Designing a nanobody against profilin

The target is profilin from Noccaea caerulescens, with this sequence: MSGWDAYVKALTGNGQITGAAIYGQGKPPALWAASSASFIKADEVSALNTGLADSKAFDALSGTGFFINGVKFMKLNSELGHVIRGKQGEQAAVAAFSKKAIIIAVGKASPQEISNPVEKMAADLSAKGF

The starting nanobody, numbered sequentially along its chain, is: QVQLQESGGGLVQPGGSLRLSCAASGSIGIILAMGWYRQVPGKERELVATIFSDGSTYFADSARGRFTISRGNAKNTVYLQMNNLKPEDTAVYYCWSLRYGGGLRFTWGQGTQVTVSS

Predicted structure:
């Protein structure tokens, strides 16, 4: 129960993003808000958080892919410390770091179309110290 | 501590307009977002509108096109302009804020009644 629900609704409100969540970075990452309780599993968030923070884990995801609610996404054009992008069929998934958060979204659109609003939100939060 | 004080509610005929105001006072800190939700007795609360610290906004489908949200010059006040009001808009409207200052805090106001006569 937090105001972070408004951020998740802003992501899903454009129609291309079908699910989203925001977690605080950490070990383990802390849930701030999600579009549904079943959007992503805790261990899947941890793998993305570690993959964004650690170069060995980042590289390993190129071979293993990453998972959102059990769905495997193949890692694509990604940037350590900033953003992981992936695709599974017609779906794209994005996980981006802000200063204190990890923002995760899935939608039926290109990886760049999902990535744009997620990265913009991450940058805006970073500018406010989050 | 932060207090949120709503005002501007009242009785209005269908098709009319009301402007709700919400002023935040106390140890405000950094405001990340402010907004409005509403509650009809016996129903779940509905998020109506949000204004984020960067000025971007969100509206629920029920409000989009009829309501606007803005900040006052001091940025610790938020307004909800409600136009073309319908009986379905009858509810208690609560201001809320998400802020950071010694921790992440979510705060609700006391609420203001909006009644749209049928």
């Amino acid at each position: 129960m937090s105001g972070w629900d408004a951020y998740v609704k802003a992501l899903t409100g454009n129609g291309q993003i079908t699910g989203a969540a925001i977690y605080g970075q950490g070990k383990p990452p802390a849930l701030w808000a999600a579009s549904s309780a079943s959007f992503i599993k805790a261990d899947e968030v941890s793998a993305l958080n570690t993959g964004l923070a650690d170069s060995k884990a980042f590289d390993a995801l190129s071979g293993t892919g990453f998972f959102i609610n059990g769905v495997k996404f193949m890692k694509l054009n990604s940037e350590l410390g900033h953003v992981i992008r992936g695709k599974q069929g017609e779906q794209a998934a994005v996980a981006a770091f802000s200063k204190k958060a990890i923002i995760i979204a899935v939608g039926k659109a290109s990886p760049q179309e999902i990535s744009n609003p997620v990265e913009k939100m991450a940058a805006d939060l970073s500018a406010k110290g989050f | 501590q932060v207090q949120l004080q709503e005002s501007g509610g009242g009785l209005v005929q269908p098709g009319g307009s009301l402007r709700l105001s919400c002023a935040a006072s106390g140890s405000i800190g950094i405001i990340l977002a402010m907004g409005w939700y509403r509650q009809v007795p016996g129903k779940e609360r509905e998020l109506v509108a949000t204004i984020f610290s960067d000025g971007s906004t969100y509206f629920a489908d029920s409000a989009r096109g009829r309501f606007t949200i803005s900040r006052g010059n001091a940025k610790n006040t938020v307004y909800l302009q409600m136009n073309n009001l319908k009986p379905e808009d009858t509810a208690v409207y609560y201001c809320w804020s998400l802020r950071y200052g010694g921790g992440l805090r979510f705060t609700w106001g006391q609420g203001t009644q909006v009644t749209v006569s049928s």

All structures and effects described here come from computational prediction, and none has been measured.

Trial 1 makes the change L98P in the binder's CDR3 loop, and the variant shows poorer predicted binding. Neither it nor the starting design settles into a reliable position on profilin, so contacts cannot explain the result. The starting design remains the parent sequence, the best design so far and the basis for the next trial.

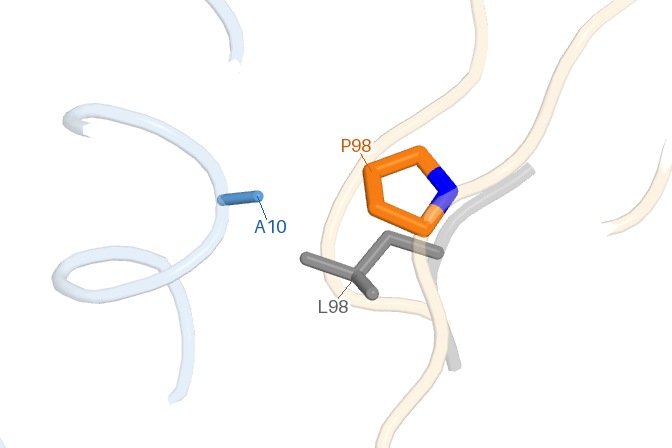
L98P near target A10, with the old binder laid onto the new pose, the old side chain in gray, the new one in orange and the target's residue in blue. Only one of the repeated predictions is pictured each time, with dashes for its possible hydrogen bonds; the description keeps to bonds found in a majority of the models.

Trial 2 pairs L32W in CDR1 with Y58D in CDR2. Where these changes are made, predicted affinity slips. One adds a bulky ring and the other trades a ring for a negative charge, but the binder's placement is still uncertain, and neither can be singled out.

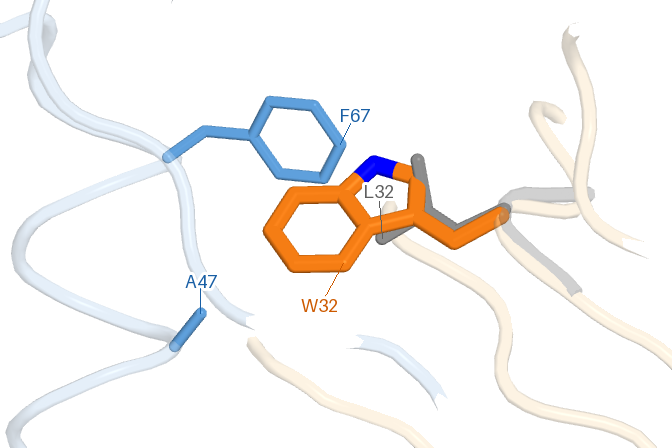
L32W with target A47 and F67, the old binder laid onto the new pose.

Trial 3 tries L98S, and this variant is expected to lose affinity for the target. Serine is small and polar, and like proline it gives up leucine's hydrophobic reach. That could be the common cause, though there is no dependable pose to check it against.

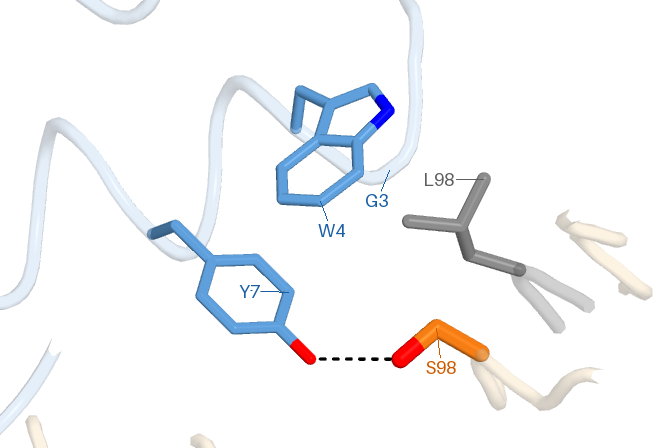
L98S with target G3, W4 and Y7.

Trial 4 introduces S53T in CDR2, which underperforms the parent sequence in the prediction. Threonine keeps the hydroxyl and adds a methyl group beside it. With the binding geometry unresolved, it is unclear why that hurts.

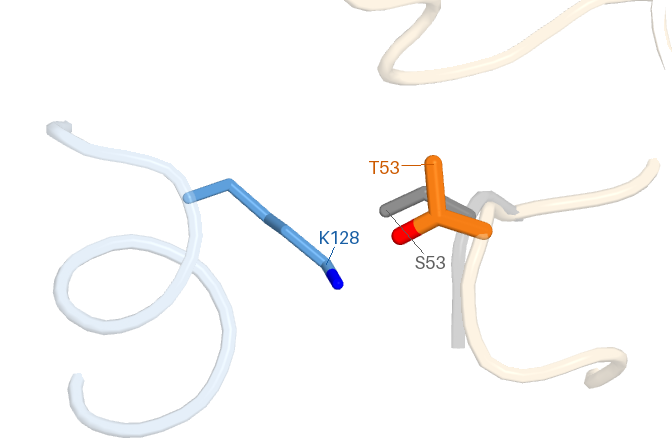
S53T with target K128.

Trial 5 combines S53K with L104E in CDR3, and the computed verdict is reduced binding. Both changes put a charge where there was none. No trustworthy pose emerges to show what those charges face, and both are dropped.

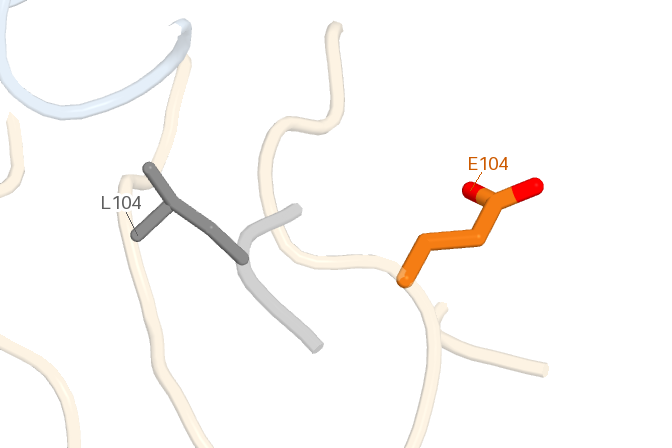
L104E, with the old binder laid onto the new pose and no target residue close enough to draw.

In trial 6 it is the turn of L104N and F106W, both in CDR3, and predicted binding roughly holds. One position becomes polar while the other takes a larger ring. Their effects may be small or may cancel, and the complex is too uncertain to tell. The starting design is still the parent sequence.

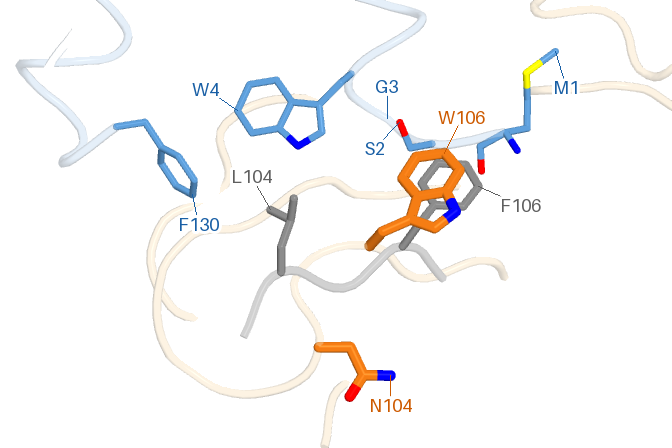
F106W and L104N with target M1, S2, G3, W4 and F130.

Trial 7 makes F106Q alone, and the variant shows far better predicted binding. The nanobody now takes a well-defined position, with its Q106 donating a hydrogen bond to the backbone of target M1 and resting against target G3. The start of profilin's chain offers polar backbone groups, which a glutamine amide can pair with and a phenylalanine ring cannot. That is a plausible reason for the gain, although there are no reliable earlier contacts to compare. F106Q enters the parent sequence.

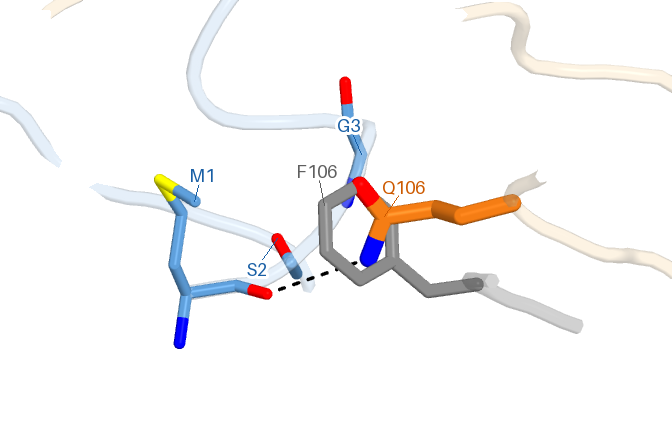
F106Q with target M1, S2 and G3.

When trial 8 makes D54N in CDR2, the modelled affinity climbs. Binder D54 forms a salt bridge with target K120, but it also lies against target D124, placing two negative charges close together. Asparagine is about the same size and neutral, so it keeps the contact with D124 while losing both the bridge and the repulsion. Apparently the repulsion costs more than the bridge is worth, a reason to look at every neighbor of a charged residue. D54N is carried forward.

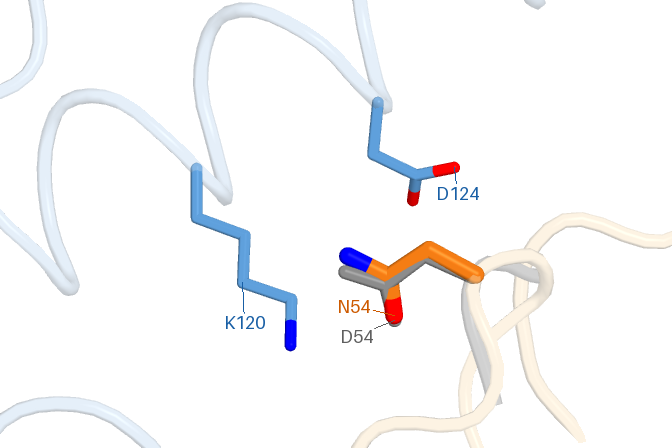
D54N with target K120 and D124.

Trial 9 tests L32T, and the variant is predicted to lose a great deal of affinity. In the parent sequence, L32 makes a hydrogen bond through its backbone to target Y7, while its side chain touches target K128 and F130. With threonine, the binder no longer has a reliable pose. A shorter, more polar side chain probably cannot cover the aromatic ring and the hydrocarbon stretch of the lysine as leucine does.

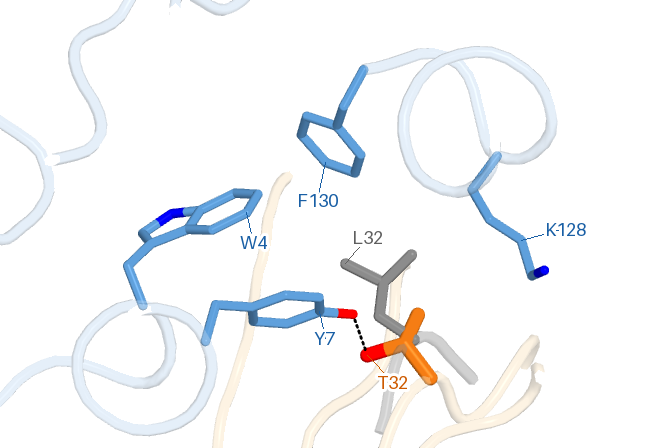
L32T with target W4, Y7, K128 and F130.

Trial 10 brings F52H to CDR2, and its computed binding falls far short of the parent sequence. Both rings sit against A6, Y7 and A10 on the target's first helix. Elsewhere, binder L47 loses touch with target A6, while binder L32 and Q106 pick up packing against target Y7 and S2, respectively. These shifts hardly explain so large a drop. A likely factor is that the two alanines form a nonpolar patch, with little to offer histidine's nitrogens. F52 stays.

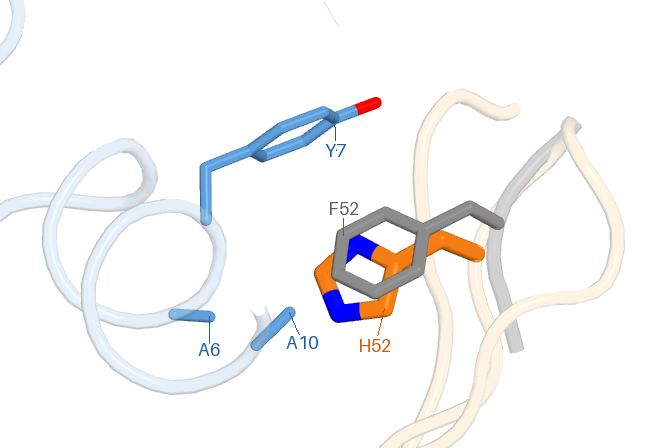
F52H with target A6, Y7 and A10.

The verdict on L98F, in trial 11, is improved predicted binding. Leucine already touches target G3 and W4, and phenylalanine keeps both while reaching target Y7. Binder Q106 also gains a contact with target S2. Glycine's lack of a side chain may leave room for a ring to settle near the two aromatic residues. A preference for hydrophobic bulk would also fit the losses with proline and serine here. L98F joins F106Q and D54N in the parent sequence.

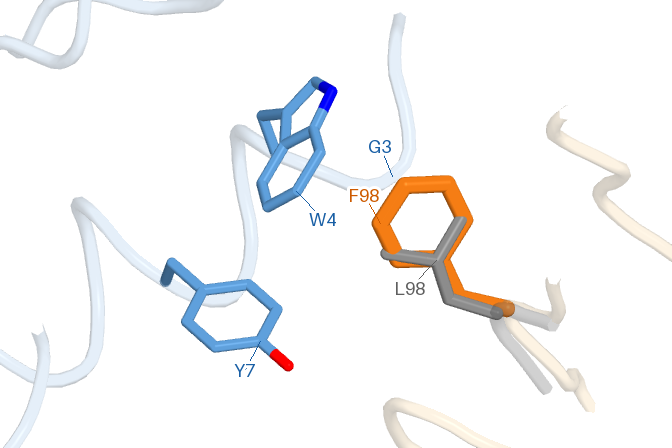
L98F with target G3, W4 and Y7.

For trial 12 it is F52Y and Y58F that are tested together, and modelled binding worsens. Binder Y52 retains the contacts with target A6, Y7 and A10 and adds a hydrogen bond to the backbone of A6. At binder position 58, tyrosine touches target K9, A10 and G13, whereas phenylalanine here keeps only K9 and G13. An extra hydrogen bond is evidently no guarantee of improvement, though this trial alone cannot say which change is responsible. Neither is kept.

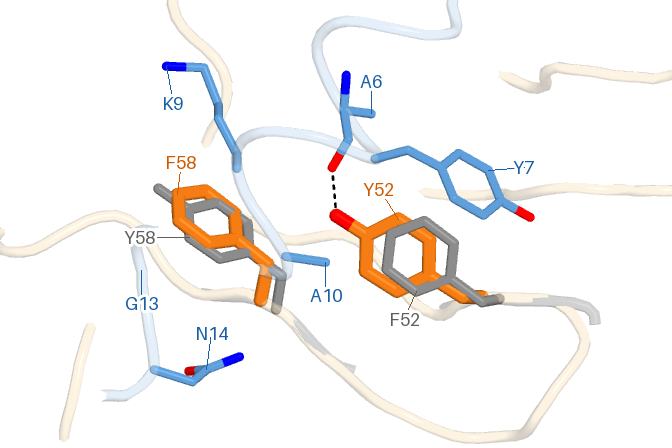
F52Y and Y58F with target A6, Y7, K9, A10, G13 and N14.

The L32P variant of trial 13 shows far poorer predicted binding. The parent's L32 has its backbone hydrogen bond to target Y7 and leans on target K128, but the variant cannot be placed with any certainty. Proline lacks a backbone NH and restricts the loop's shape, either of which could disturb that bond. Like threonine, it also has less reach than leucine, so lost packing could account for both results.

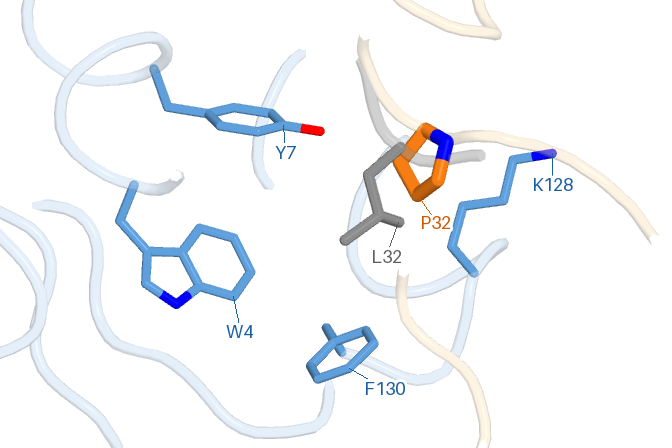
L32P with target W4, Y7, K128 and F130, the variant laid onto the earlier design's pose.

Where Y100L is made in CDR3, in trial 14, predicted affinity is more or less preserved. Tyrosine and leucine both lie against target F130, which suggests that this contact needs some hydrophobic surface but no particular ring or hydroxyl. With nothing gained, the parent sequence keeps Y100.

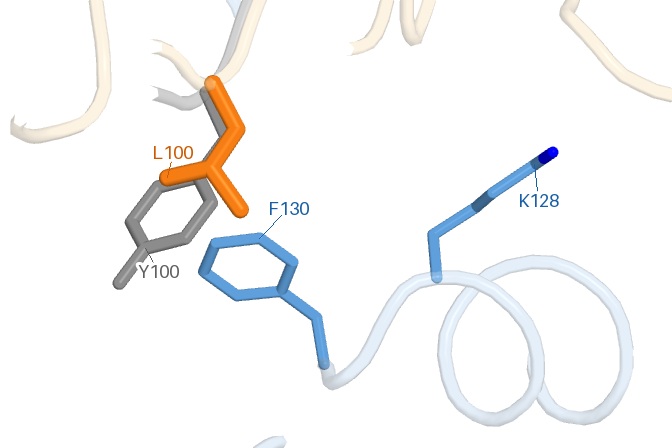
Y100L with target K128 and F130.

Trial 15 makes Y58F by itself, and the variant is expected to keep about the affinity of the parent sequence. The ring still covers target K9, A10 and G13, and binder S53 gains a contact with target K128. The hydroxyl at position 58 therefore seems dispensable. This points to F52Y, alone or in combination, as the source of the loss in trial 12. The parent sequence is unchanged.

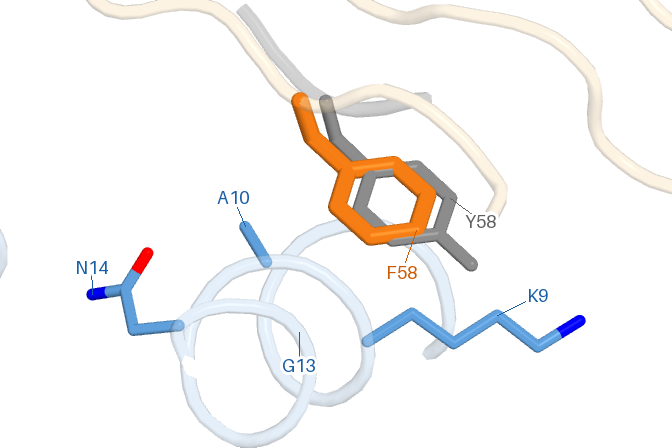
Y58F with target K9, A10, G13 and N14.

Trial 16 introduces T57L in CDR2, which roughly matches the parent sequence in computed binding. Neither side chain makes a consistent contact with profilin, even though the neighboring binder residue Y58 does. That probably explains the indifference, and T57 is retained.

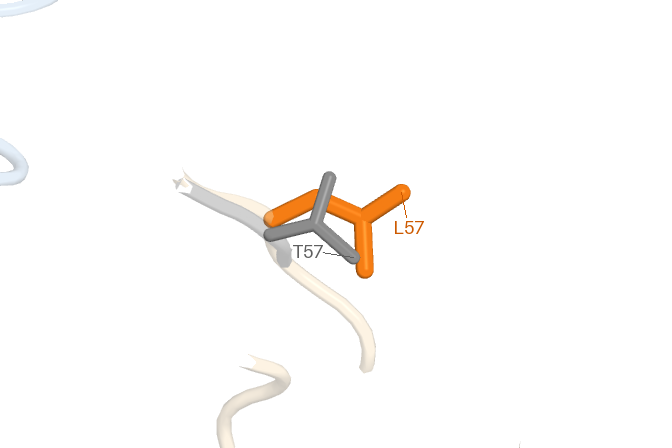
T57L, with no target residue close enough to draw.

Trial 17 combines L32F and L104F, and the predicted verdict is improved binding. Binder F32 preserves the backbone hydrogen bond to target Y7 and the contact with K128, and now also packs against target W4, Y7, L125 and F130. It thus spans residues from both ends of profilin's chain. Binder F104 touches target W4 and F130, as the leucine does, and binder I30 gains a contact with target K128.

The broader packing at position 32 is an appealing explanation, and it fits the losses with threonine and proline. However, neither change is tested alone, so the gain belongs to the pair. Both enter the parent sequence.

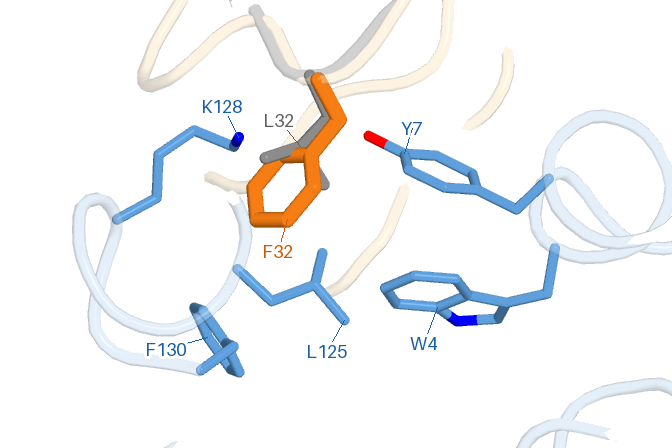
L32F with target W4, Y7, L125, K128 and F130.

In trial 18 the change is F52W, and predicted binding worsens sharply. Tryptophan still touches target A6, Y7 and A10, but other contacts give way. Binder F32 loses its backbone hydrogen bond to target Y7, binder S53 loses a hydrogen bond to target D124, and binder Y58 parts from target G13. The larger ring seems to prop the nanobody away from the helix. Taken with histidine and tyrosine, this suggests a site suited to a nonpolar ring of phenylalanine's size. The change is discarded.

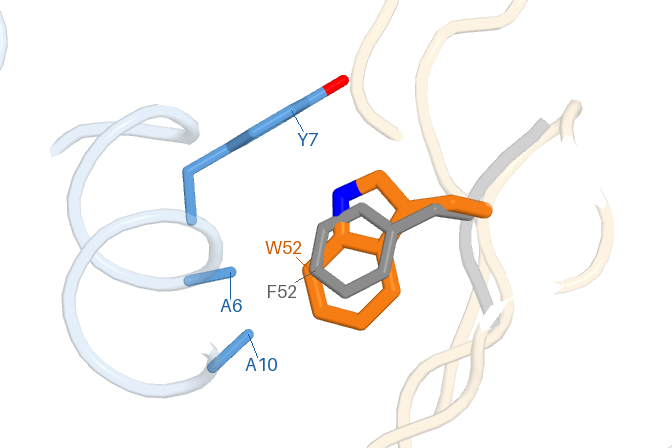
F52W with target A6, Y7 and A10.

The best design overall is the one from trial 17, carrying L32F, D54N, L98F, L104F and F106Q. Its predicted binding is far better than that of the starting nanobody, and its interface is modelled with confidence.

Its sequence is: QVQLQESGGGLVQPGGSLRLSCAASGSIGIIFAMGWYRQVPGKERELVATIFSNGSTYFADSARGRFTISRGNAKNTVYLQMNNLKPEDTAVYYCWSFRYGGGFRQTWGQGTQVTVSS

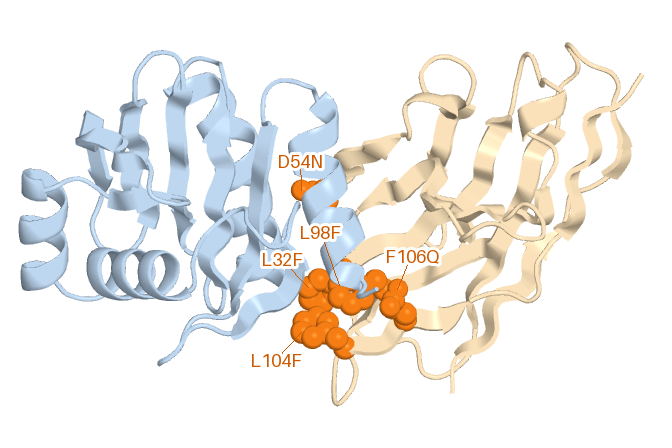
The whole final complex, with the target in pale blue, the binder in pale orange and the side chains that differ from the start as orange spheres.

The predictions favor a binder that covers the largely nonpolar surface where profilin's first and last helices meet. Phenylalanines at binder positions 32, 98 and 104 gather around target W4, Y7 and F130, while F52 lies across target A6, Y7 and A10. Framework residue L47 and CDR3 residue W96 also touch target A6, though neither is varied. Binder positions 58 and 100 are more forgiving, accepting phenylalanine and leucine, respectively, in place of tyrosine.

Around that core, the predictions favor neutral polar side chains: glutamine at binder position 106 to meet the backbone of target M1, and asparagine at 54 beside target D124. In the final model, binder S53 also forms hydrogen bonds with target D124 and K128, binder S56 with target K120, and binder R64 with the backbone of target G13. The predictions argue against a negative charge at binder position 54, against short polar residues or proline at 32 and 98, and against a larger or more polar ring at 52.